Designing a minibinder for a halobacterial Schlafen AlbA-2 domain-containing protein

Target sequence: MSWSDEPPEDRLEEPTIREIIERGRSETIEFFPSIPEKEDDLAREACGIGNHKGGVILVGVNSSGEIKDISETDAIFDRVAEILEDLIEPSLRYVMHVYEIDGENFLLIRIKKFSNIPLAMNRRFYLRKSKKSRPIPPSTVRDLFDSKSNDG

Starting binder sequence: MIRLEDGILYIYTEAGVKEFDLEKMSKSKAREAYEELKDNPELLKKLVEYSKEYYPSLYYSLKKIIEREQ

A model of the two together, with the target as the first chain:
């Protein structure tokens, strides 16, 4: 049995995470204090971010950038994975990890820009613009489809 | 016997080598990898733990398959 331990490093350093939190919500940064009751809200923003430039979602950080310690971090990790895998098609390209800053745990999801066809959540295409993901108008869908097809 | 190199999982069988691109794993490919490893629980556990760190889509698919089979 042999196993290579040379995967790319995908974890962020604490100073980078603090900078992300300090910059606040944007086209590439979204916060959720916890997994939302409407799980679609999490999936929609992930979809919109993936269709735009990629970015990050922090679960356990409120809208003002305060870290709200999450408990049962393994269960939260698994539930977020379930939400993203069940609601977004084709499969989102992402990594995520639990981080601890000042004794408080949160989940950080790094979402890669999707380069094939546009991502859909519940059969709708979303694009992150400013601080919210919105349904994509027909002209924008055409432009995204052409760009993603040419990329790959 | 398995090998992970540059995001490709290689599973060595008597019939040859099966290759799985961990960046592009479909659910059917995840099932196929599980079927090759199901009789080796230590290797399967290592793949699950590795995928949680680097390939959470694969992690989710494998965990779901394992839960259904147990």
């Amino acid at each position: 049995m042999s196993w290579s331990d040379e995967p790319p490093e995908d974890r962020l350093e604490e100073p980078t995470i603090r900078e992300i939190i300090e910059r606040g919500r944007s086209e590439t940064i979204e916060f959720f204090p916890s997994i939302p009751e409407k799980e679609d809200d999490l999936a929609r923003e992930a979809c919109g971010i993936g269709n735009h430039k990629g970015g990050v979602i922090l679960v356990g950080v409120n809208s003002s950038g305060e870290i709200k310690d999450i408990s049962e971090t393994d269960a939260i990790f698994d539930r977020v994975a379930e939400i993203l895998e069940d609601l977004i098609e084709p499969s989102l390209r992402y990594v995520m990890h639990v981080y601890e800053i000042d004794g408080e745990n949160f989940l950080l999801i790094r979402i890669k820009k999707f380069s094939n066809i546009p991502l859909a959540m519940n059969r709708r295409f979303y694009l992150r613009k400013s601080k919210k993901s919105r349904p994509i108008p027909p002209s924008t869908v055409r432009d995204l489809f052409d760009s993603k097809s040419n990329d790959g | 016997m398995i090998r992970l190199e540059d995001g490709i999982l290689y599973i060595y069988t008597e019939a040859g080598v099966k290759e799985f691109d961990l960046e592009k794993m479909s659910k059917s490919k995840a099932r196929e990898a599980y079927e090759e490893l199901k009789d080796n629980p230590e290797l399967l556990k290592k793949l699950v733990e590795y995928s949680k760190e680097y390939y959470p889509s694969l992690y989710y698919s494998l965990k779901k398959i394992i839960e259904r089979e147990q």

All structures and outcomes here were computed, with binding judged by a model and never measured.

The first design put phenylalanine in place of the binder's Arg3 and arginine in place of its Glu53. Arg3 only grazed the target's Ser2, while Glu53, in the second helix, formed a salt bridge with the target's Arg11 and a backbone hydrogen bond to its His97. Predicted affinity was much lower, and the model found no reliable binding arrangement. A positive charge facing Arg11 may have been repelled. The starting binder remained the parent sequence.

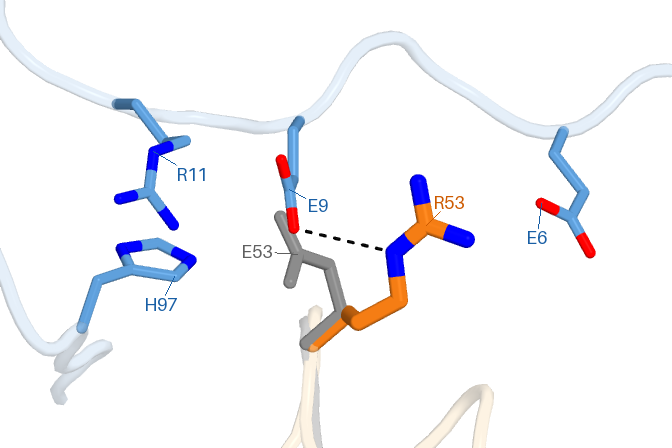
Arginine in place of Glu53 near the target's Arg11 and His97, with the old side chain gray, the new one orange and target residues blue. Only one of the repeated predictions is pictured each time, with dashes for its possible hydrogen bonds; a bond that most other predictions lack is treated as absent in the text.

Next came leucine in place of Glu53 and threonine in place of Lys63, a third-helix residue that packed against the target's Asp78 and paired with its charge. The modelled interaction got weaker. Leu53 only brushed the target's His97 and Thr63 made no lasting contact, so the loss of two salt bridges was the likely cost.

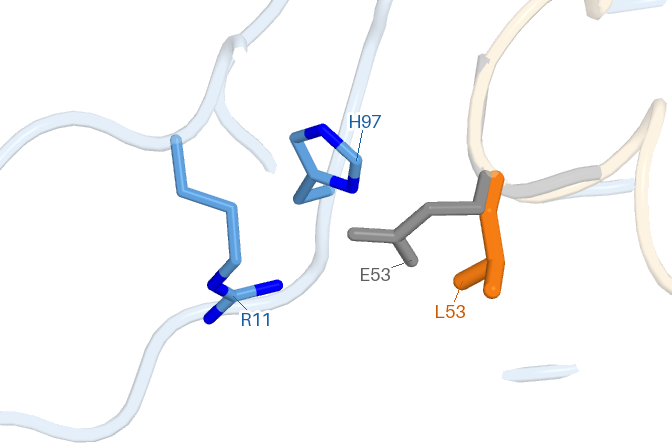
Leucine in place of Glu53, with the target's Arg11 and His97.

Glutamine in place of Arg3 was combined with tryptophan in place of Tyr50, which rested on the target's Trp3 from the second helix. This design was inferior by the score. Both new residues kept the old contacts, but elsewhere some contacts formed and others broke, including the hydrogen bond from the binder's Tyr60 to the target's Asp86. The larger ring may have nudged the interface.

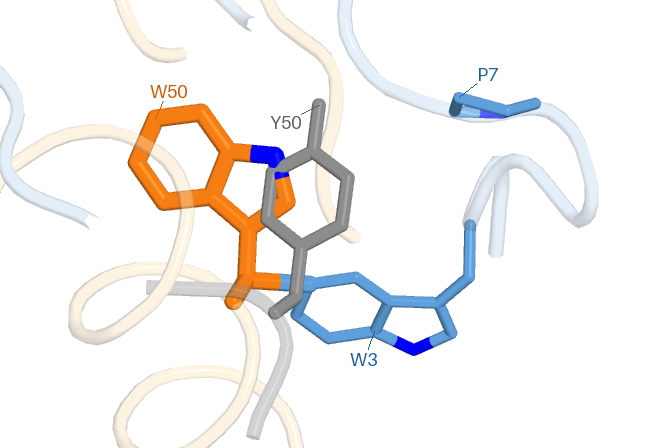
Tryptophan in place of Tyr50, with the target's Trp3 and Pro7.

Another design had glutamate in place of Lys46, which lay against the target's Met1, and glutamine in place of Glu53, the partner of the target's Arg11. It was far less likely to bind, by the model, and had no dependable placement. Glutamine has glutamate's shape without its charge, and Glu46 brought an acid toward the target's acidic N-terminal segment; either could have hurt.

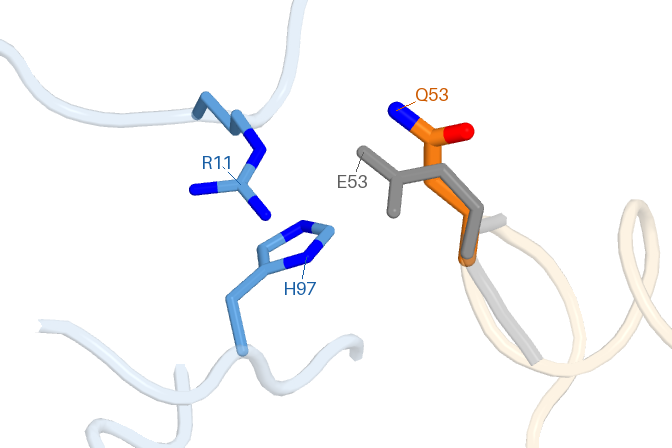
Glutamine in place of Glu53, with the target's Arg11 and His97.

At the start of the binder's first strand, serine went in place of Met1, which had no stable contact, and methionine in place of the lightly engaged Arg3. The pair was predicted to diminish binding. Neither new residue held the target, and the binder's Leu4 lost its backbone pairing with the target's Ser4. The changes may have loosened the strand indirectly.

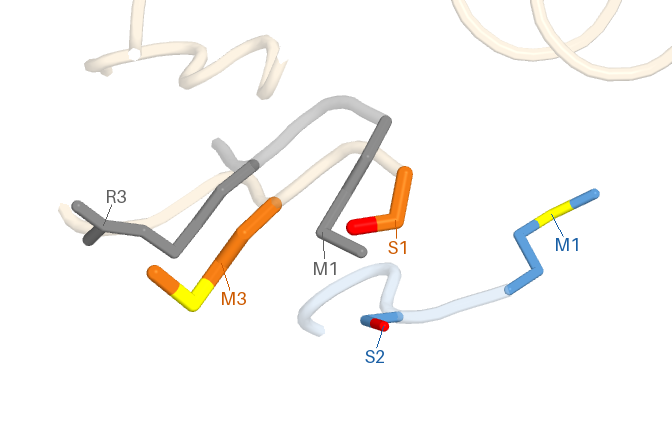
Serine in place of Met1 and methionine in place of Arg3, with the target's Met1 and Ser2.

Farther along that strand came isoleucine in place of Leu4 and lysine in place of Glu5. Leu4 packed against the target's Trp3 and made backbone hydrogen bonds with its Ser4, which Glu5 only skimmed. Predicted affinity was higher, and this design became the parent sequence. Ile4 packed against the target's Trp3 and Asp5 and paired with the backbone of its Ser4 and Glu6, while the binder's Ile2 gained a backbone bond to that same Ser4. Beta-branched isoleucine favors strands and lysine suits acidic surroundings, so either change could have extended the pairing.

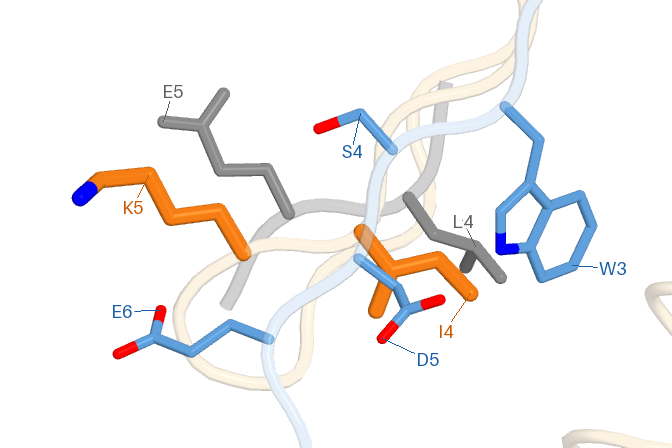
Isoleucine in place of Leu4 and lysine in place of Glu5, with the target's Trp3, Ser4, Asp5 and Glu6.

With Ile4 and Lys5 carried forward, the next design put glutamine in place of the strand-pairing Ile4 and aspartate in place of the salt-bridging Glu53. The modelled interaction got much weaker. The binder shifted, its Ile2 lost its backbone pairing, and Gln4 merely grazed the target's Pro8. Asp53 made no salt bridge, probably because it was too short to reach the target's Arg11.

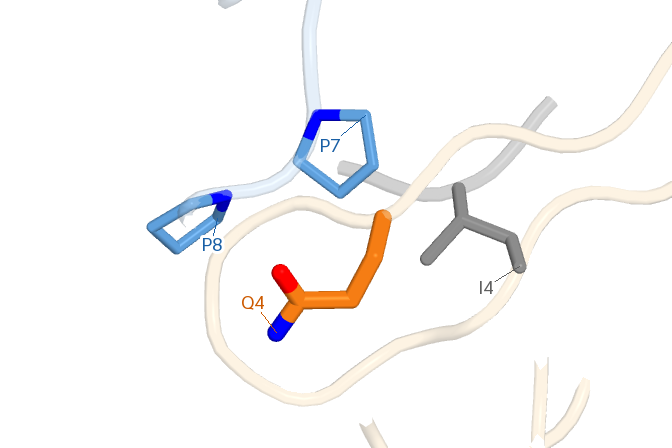
Glutamine in place of Ile4, with the target's Pro7 and Pro8 and the old binder overlaid on the new pose.

Phenylalanine in place of Tyr50 accompanied isoleucine in place of Glu53, the partner of the target's Arg11. In this parent sequence, Tyr50 packed against the target's Trp3 and Asp5 and hydrogen-bonded to the backbone of its Glu6. The design was far inferior by the score, and the model could not place it with confidence. Removing both the hydroxyl and the carboxylate plausibly cost two polar anchors.

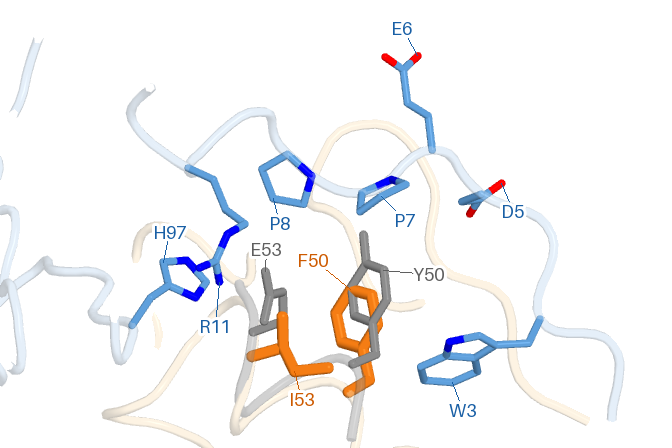
Phenylalanine in place of Tyr50 and isoleucine in place of Glu53, with the target's Trp3, Glu6, Arg11 and His97.

At the end of the binder's second helix, glutamate went in place of Tyr54 and phenylalanine in place of the adjoining Tyr55. Tyr54 lay against the target's Pro7 and Pro8, and Tyr55 just reached that Pro8. Predicted affinity fell. Glu54 made new hydrogen bonds and Phe55 met the target's Arg93, but Glu54 left the target's Pro7 and sat near the like charge of its Asp10. The binder's first strand also lost backbone bonds, which probably outweighed the gains.

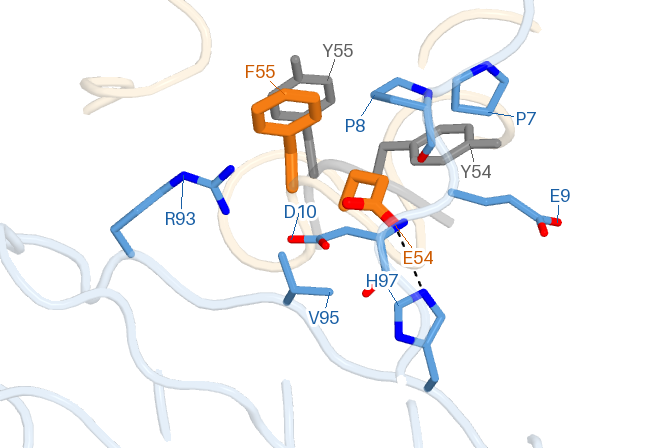
Glutamate in place of Tyr54 and phenylalanine in place of Tyr55, with the target's Pro7, Pro8, Asp10 and Arg93.

The following design had leucine in place of Asp6 and glutamate in place of Lys52. Asp6, in a loop, made a backbone hydrogen bond to the target's Glu6 despite their like charges; Lys52 bridged to the target's Asp74 and packed against its Phe77. The changes were predicted to diminish binding sharply, leaving no trustworthy complex. Any relief of repulsion at position 6 may have been overwhelmed by placing an acid opposite Asp74.

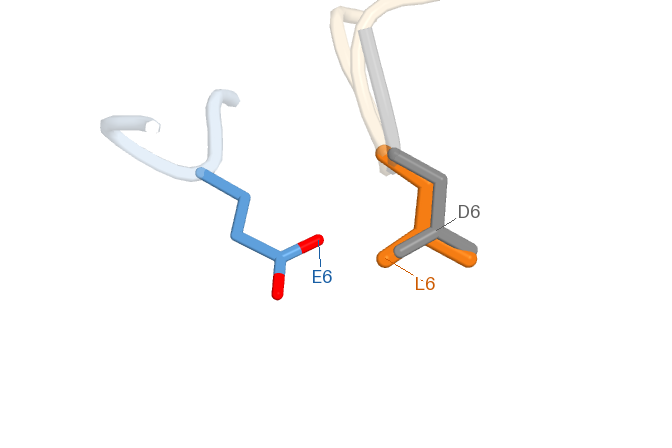
Leucine in place of Asp6 near the target's Glu6, with the variant overlaid on the earlier design's pose.

Asparagine in place of the binder's Met1, now resting on the target's Ser2, was paired with tyrosine in place of Lys63, the partner of the target's Asp78. The design was less likely to bind, by the model. Asn1 hydrogen-bonded to Ser2, but Tyr63 hardly reached Asp78. As with threonine there, the missing salt bridge was a likely cause.

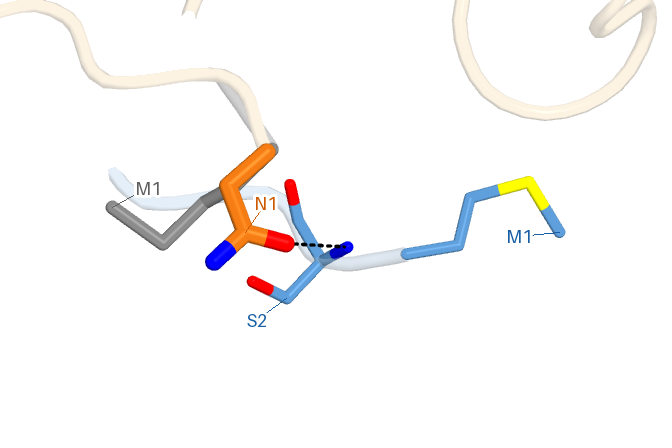
Asparagine in place of the binder's Met1, with the target's Met1 and Ser2.

Phenylalanine then went in place of Ile4, which sat against the target's Trp3 and Asp5, with arginine in place of Glu53, opposite the target's Arg11. Predicted affinity dropped steeply, and no credible arrangement emerged. The ring may have crowded the paired strands, though the charge reversal shared with the first design could have been enough.

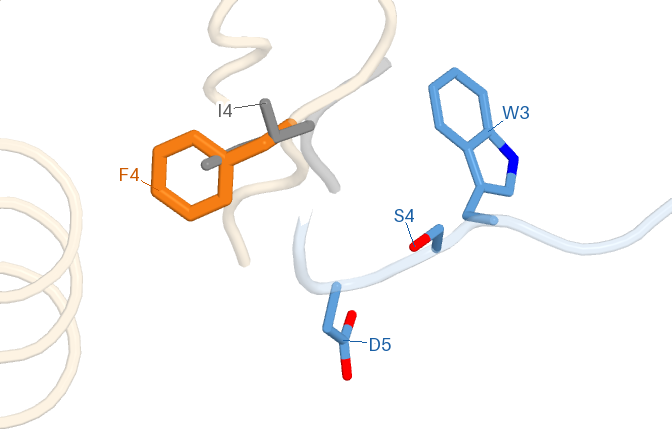
Phenylalanine in place of Ile4, with the target's Trp3, Ser4 and Asp5.

Serine in place of Glu23 and aspartate in place of Glu53 altered the binder's salt-bridge partners for the target's Arg93 and Arg11, respectively. The modelled interaction became far weaker. Ser23, in a loop, had no persistent contact, and Asp53 only brushed Arg11. This again suggested that position 53 needed reach as well as charge.

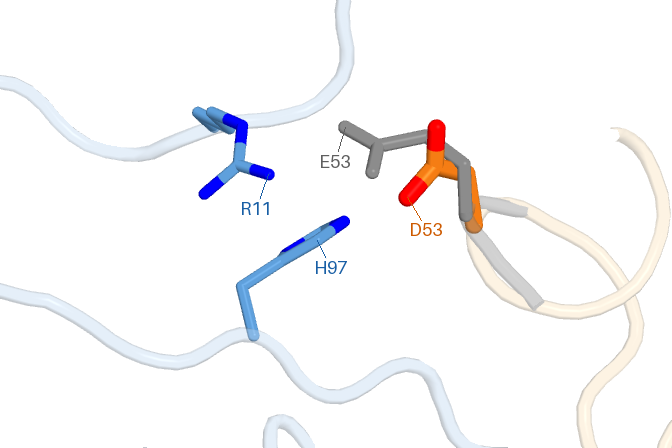
Aspartate in place of Glu53, with the target's Arg11 and His97.

Another design put isoleucine in place of Lys46, now against the target's Trp3, and glutamine in place of Tyr54, which covered the target's Pro7 and Pro8. It was inferior by the score. Ile46 kept the Trp3 contact, and Gln54 hydrogen-bonded to the target's Glu9 backbone and His97 but left Pro7. Strand pairing eroded, as it had with Glu54, hinting that a ring here helped hold the target's N-terminal segment.

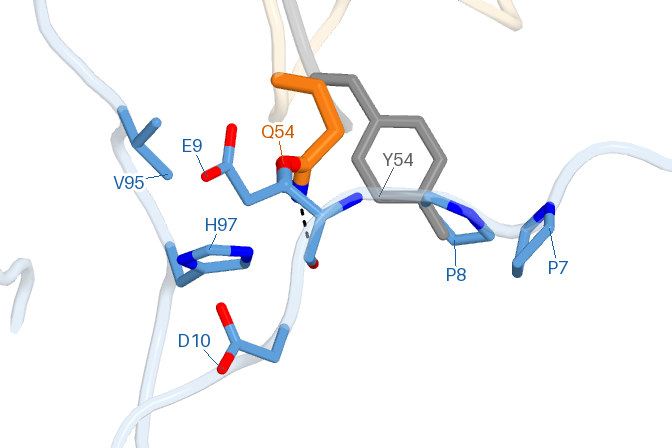
Glutamine in place of Tyr54, with the target's Pro7, Pro8, Glu9 and His97.

Glutamate in place of Leu43 came with histidine in place of Lys52. Leu43 packed against the target's Trp3, and Lys52 against its Asp74 and Phe77. The design was much less likely to bind, by the model. Glu43 fell out of contact, His52 kept Phe77 without the salt bridge, and the strand pairing slipped. Both the lost hydrophobic cover and the lost charge probably contributed.

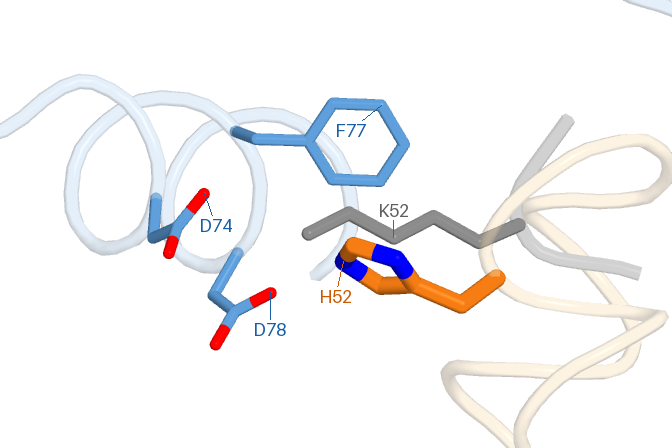
Histidine in place of Lys52, with the target's Asp74, Phe77 and Asp78.

Methionine in place of Leu47, another neighbor of the target's Trp3, was tried with histidine in place of Tyr54, beside the target's Pro7 and Pro8. The pair was predicted to boost binding, and both changes were kept. Met47 still packed against Trp3, while His54 held both prolines and added a hydrogen bond to the target's Asp10. Histidine probably supplied a flat ring and a donor together, although its effect was not separated from methionine's.

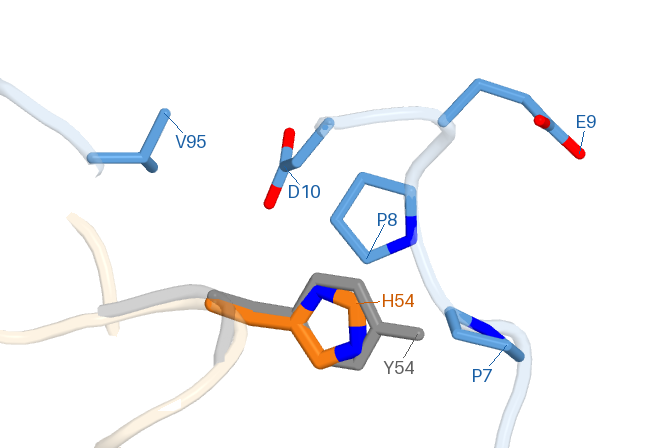
Histidine in place of Tyr54, with the target's Pro7, Pro8 and Asp10.

That design was the best overall, with far higher predicted affinity than the start and a confidently modelled interface. It carried Ile4, Lys5, Met47 and His54, and its Lys5 now formed a salt bridge with the target's Glu6.

Final binder sequence: MIRIKDGILYIYTEAGVKEFDLEKMSKSKAREAYEELKDNPELLKKMVEYSKEHYPSLYYSLKKIIEREQ

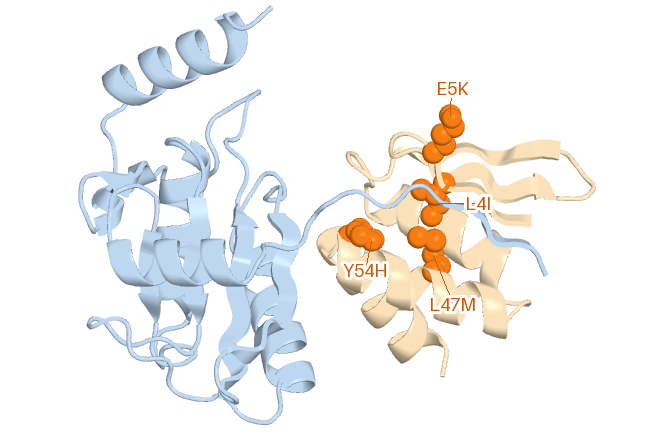
The whole final complex, with the target pale blue, the binder pale orange and side chains differing from the start as orange spheres.

Changes always came in pairs, so preferences at single positions remained inferences. The predictions favored a binder strand, with Ile2, Ile4 and Lys5, running along the target's Ser2 to Glu6. They favored nonpolar packing around the target's Trp3 from binder positions 43, 46, 47 and 50, with tyrosine at 50, and a hydrogen-bond-donating ring at 54 against the target's Pro7, Pro8 and Asp10.

They also favored long, complementary charges: the binder's Glu53 for the target's Arg11, Glu23 for Arg93, Lys52 for Asp74 and Lys63 for Asp78. Every design that replaced one of these had lower predicted affinity. The binder's Pro56, Ser57, Tyr59 and Tyr60 met the target's Phe77 to Asp86 helix and nearby strand but were never varied. By the predictions, the changes to avoid were shortening, neutralizing or reversing those charges, putting acids at 43, 46 or 54, and trading strand pairing for scattered new contacts.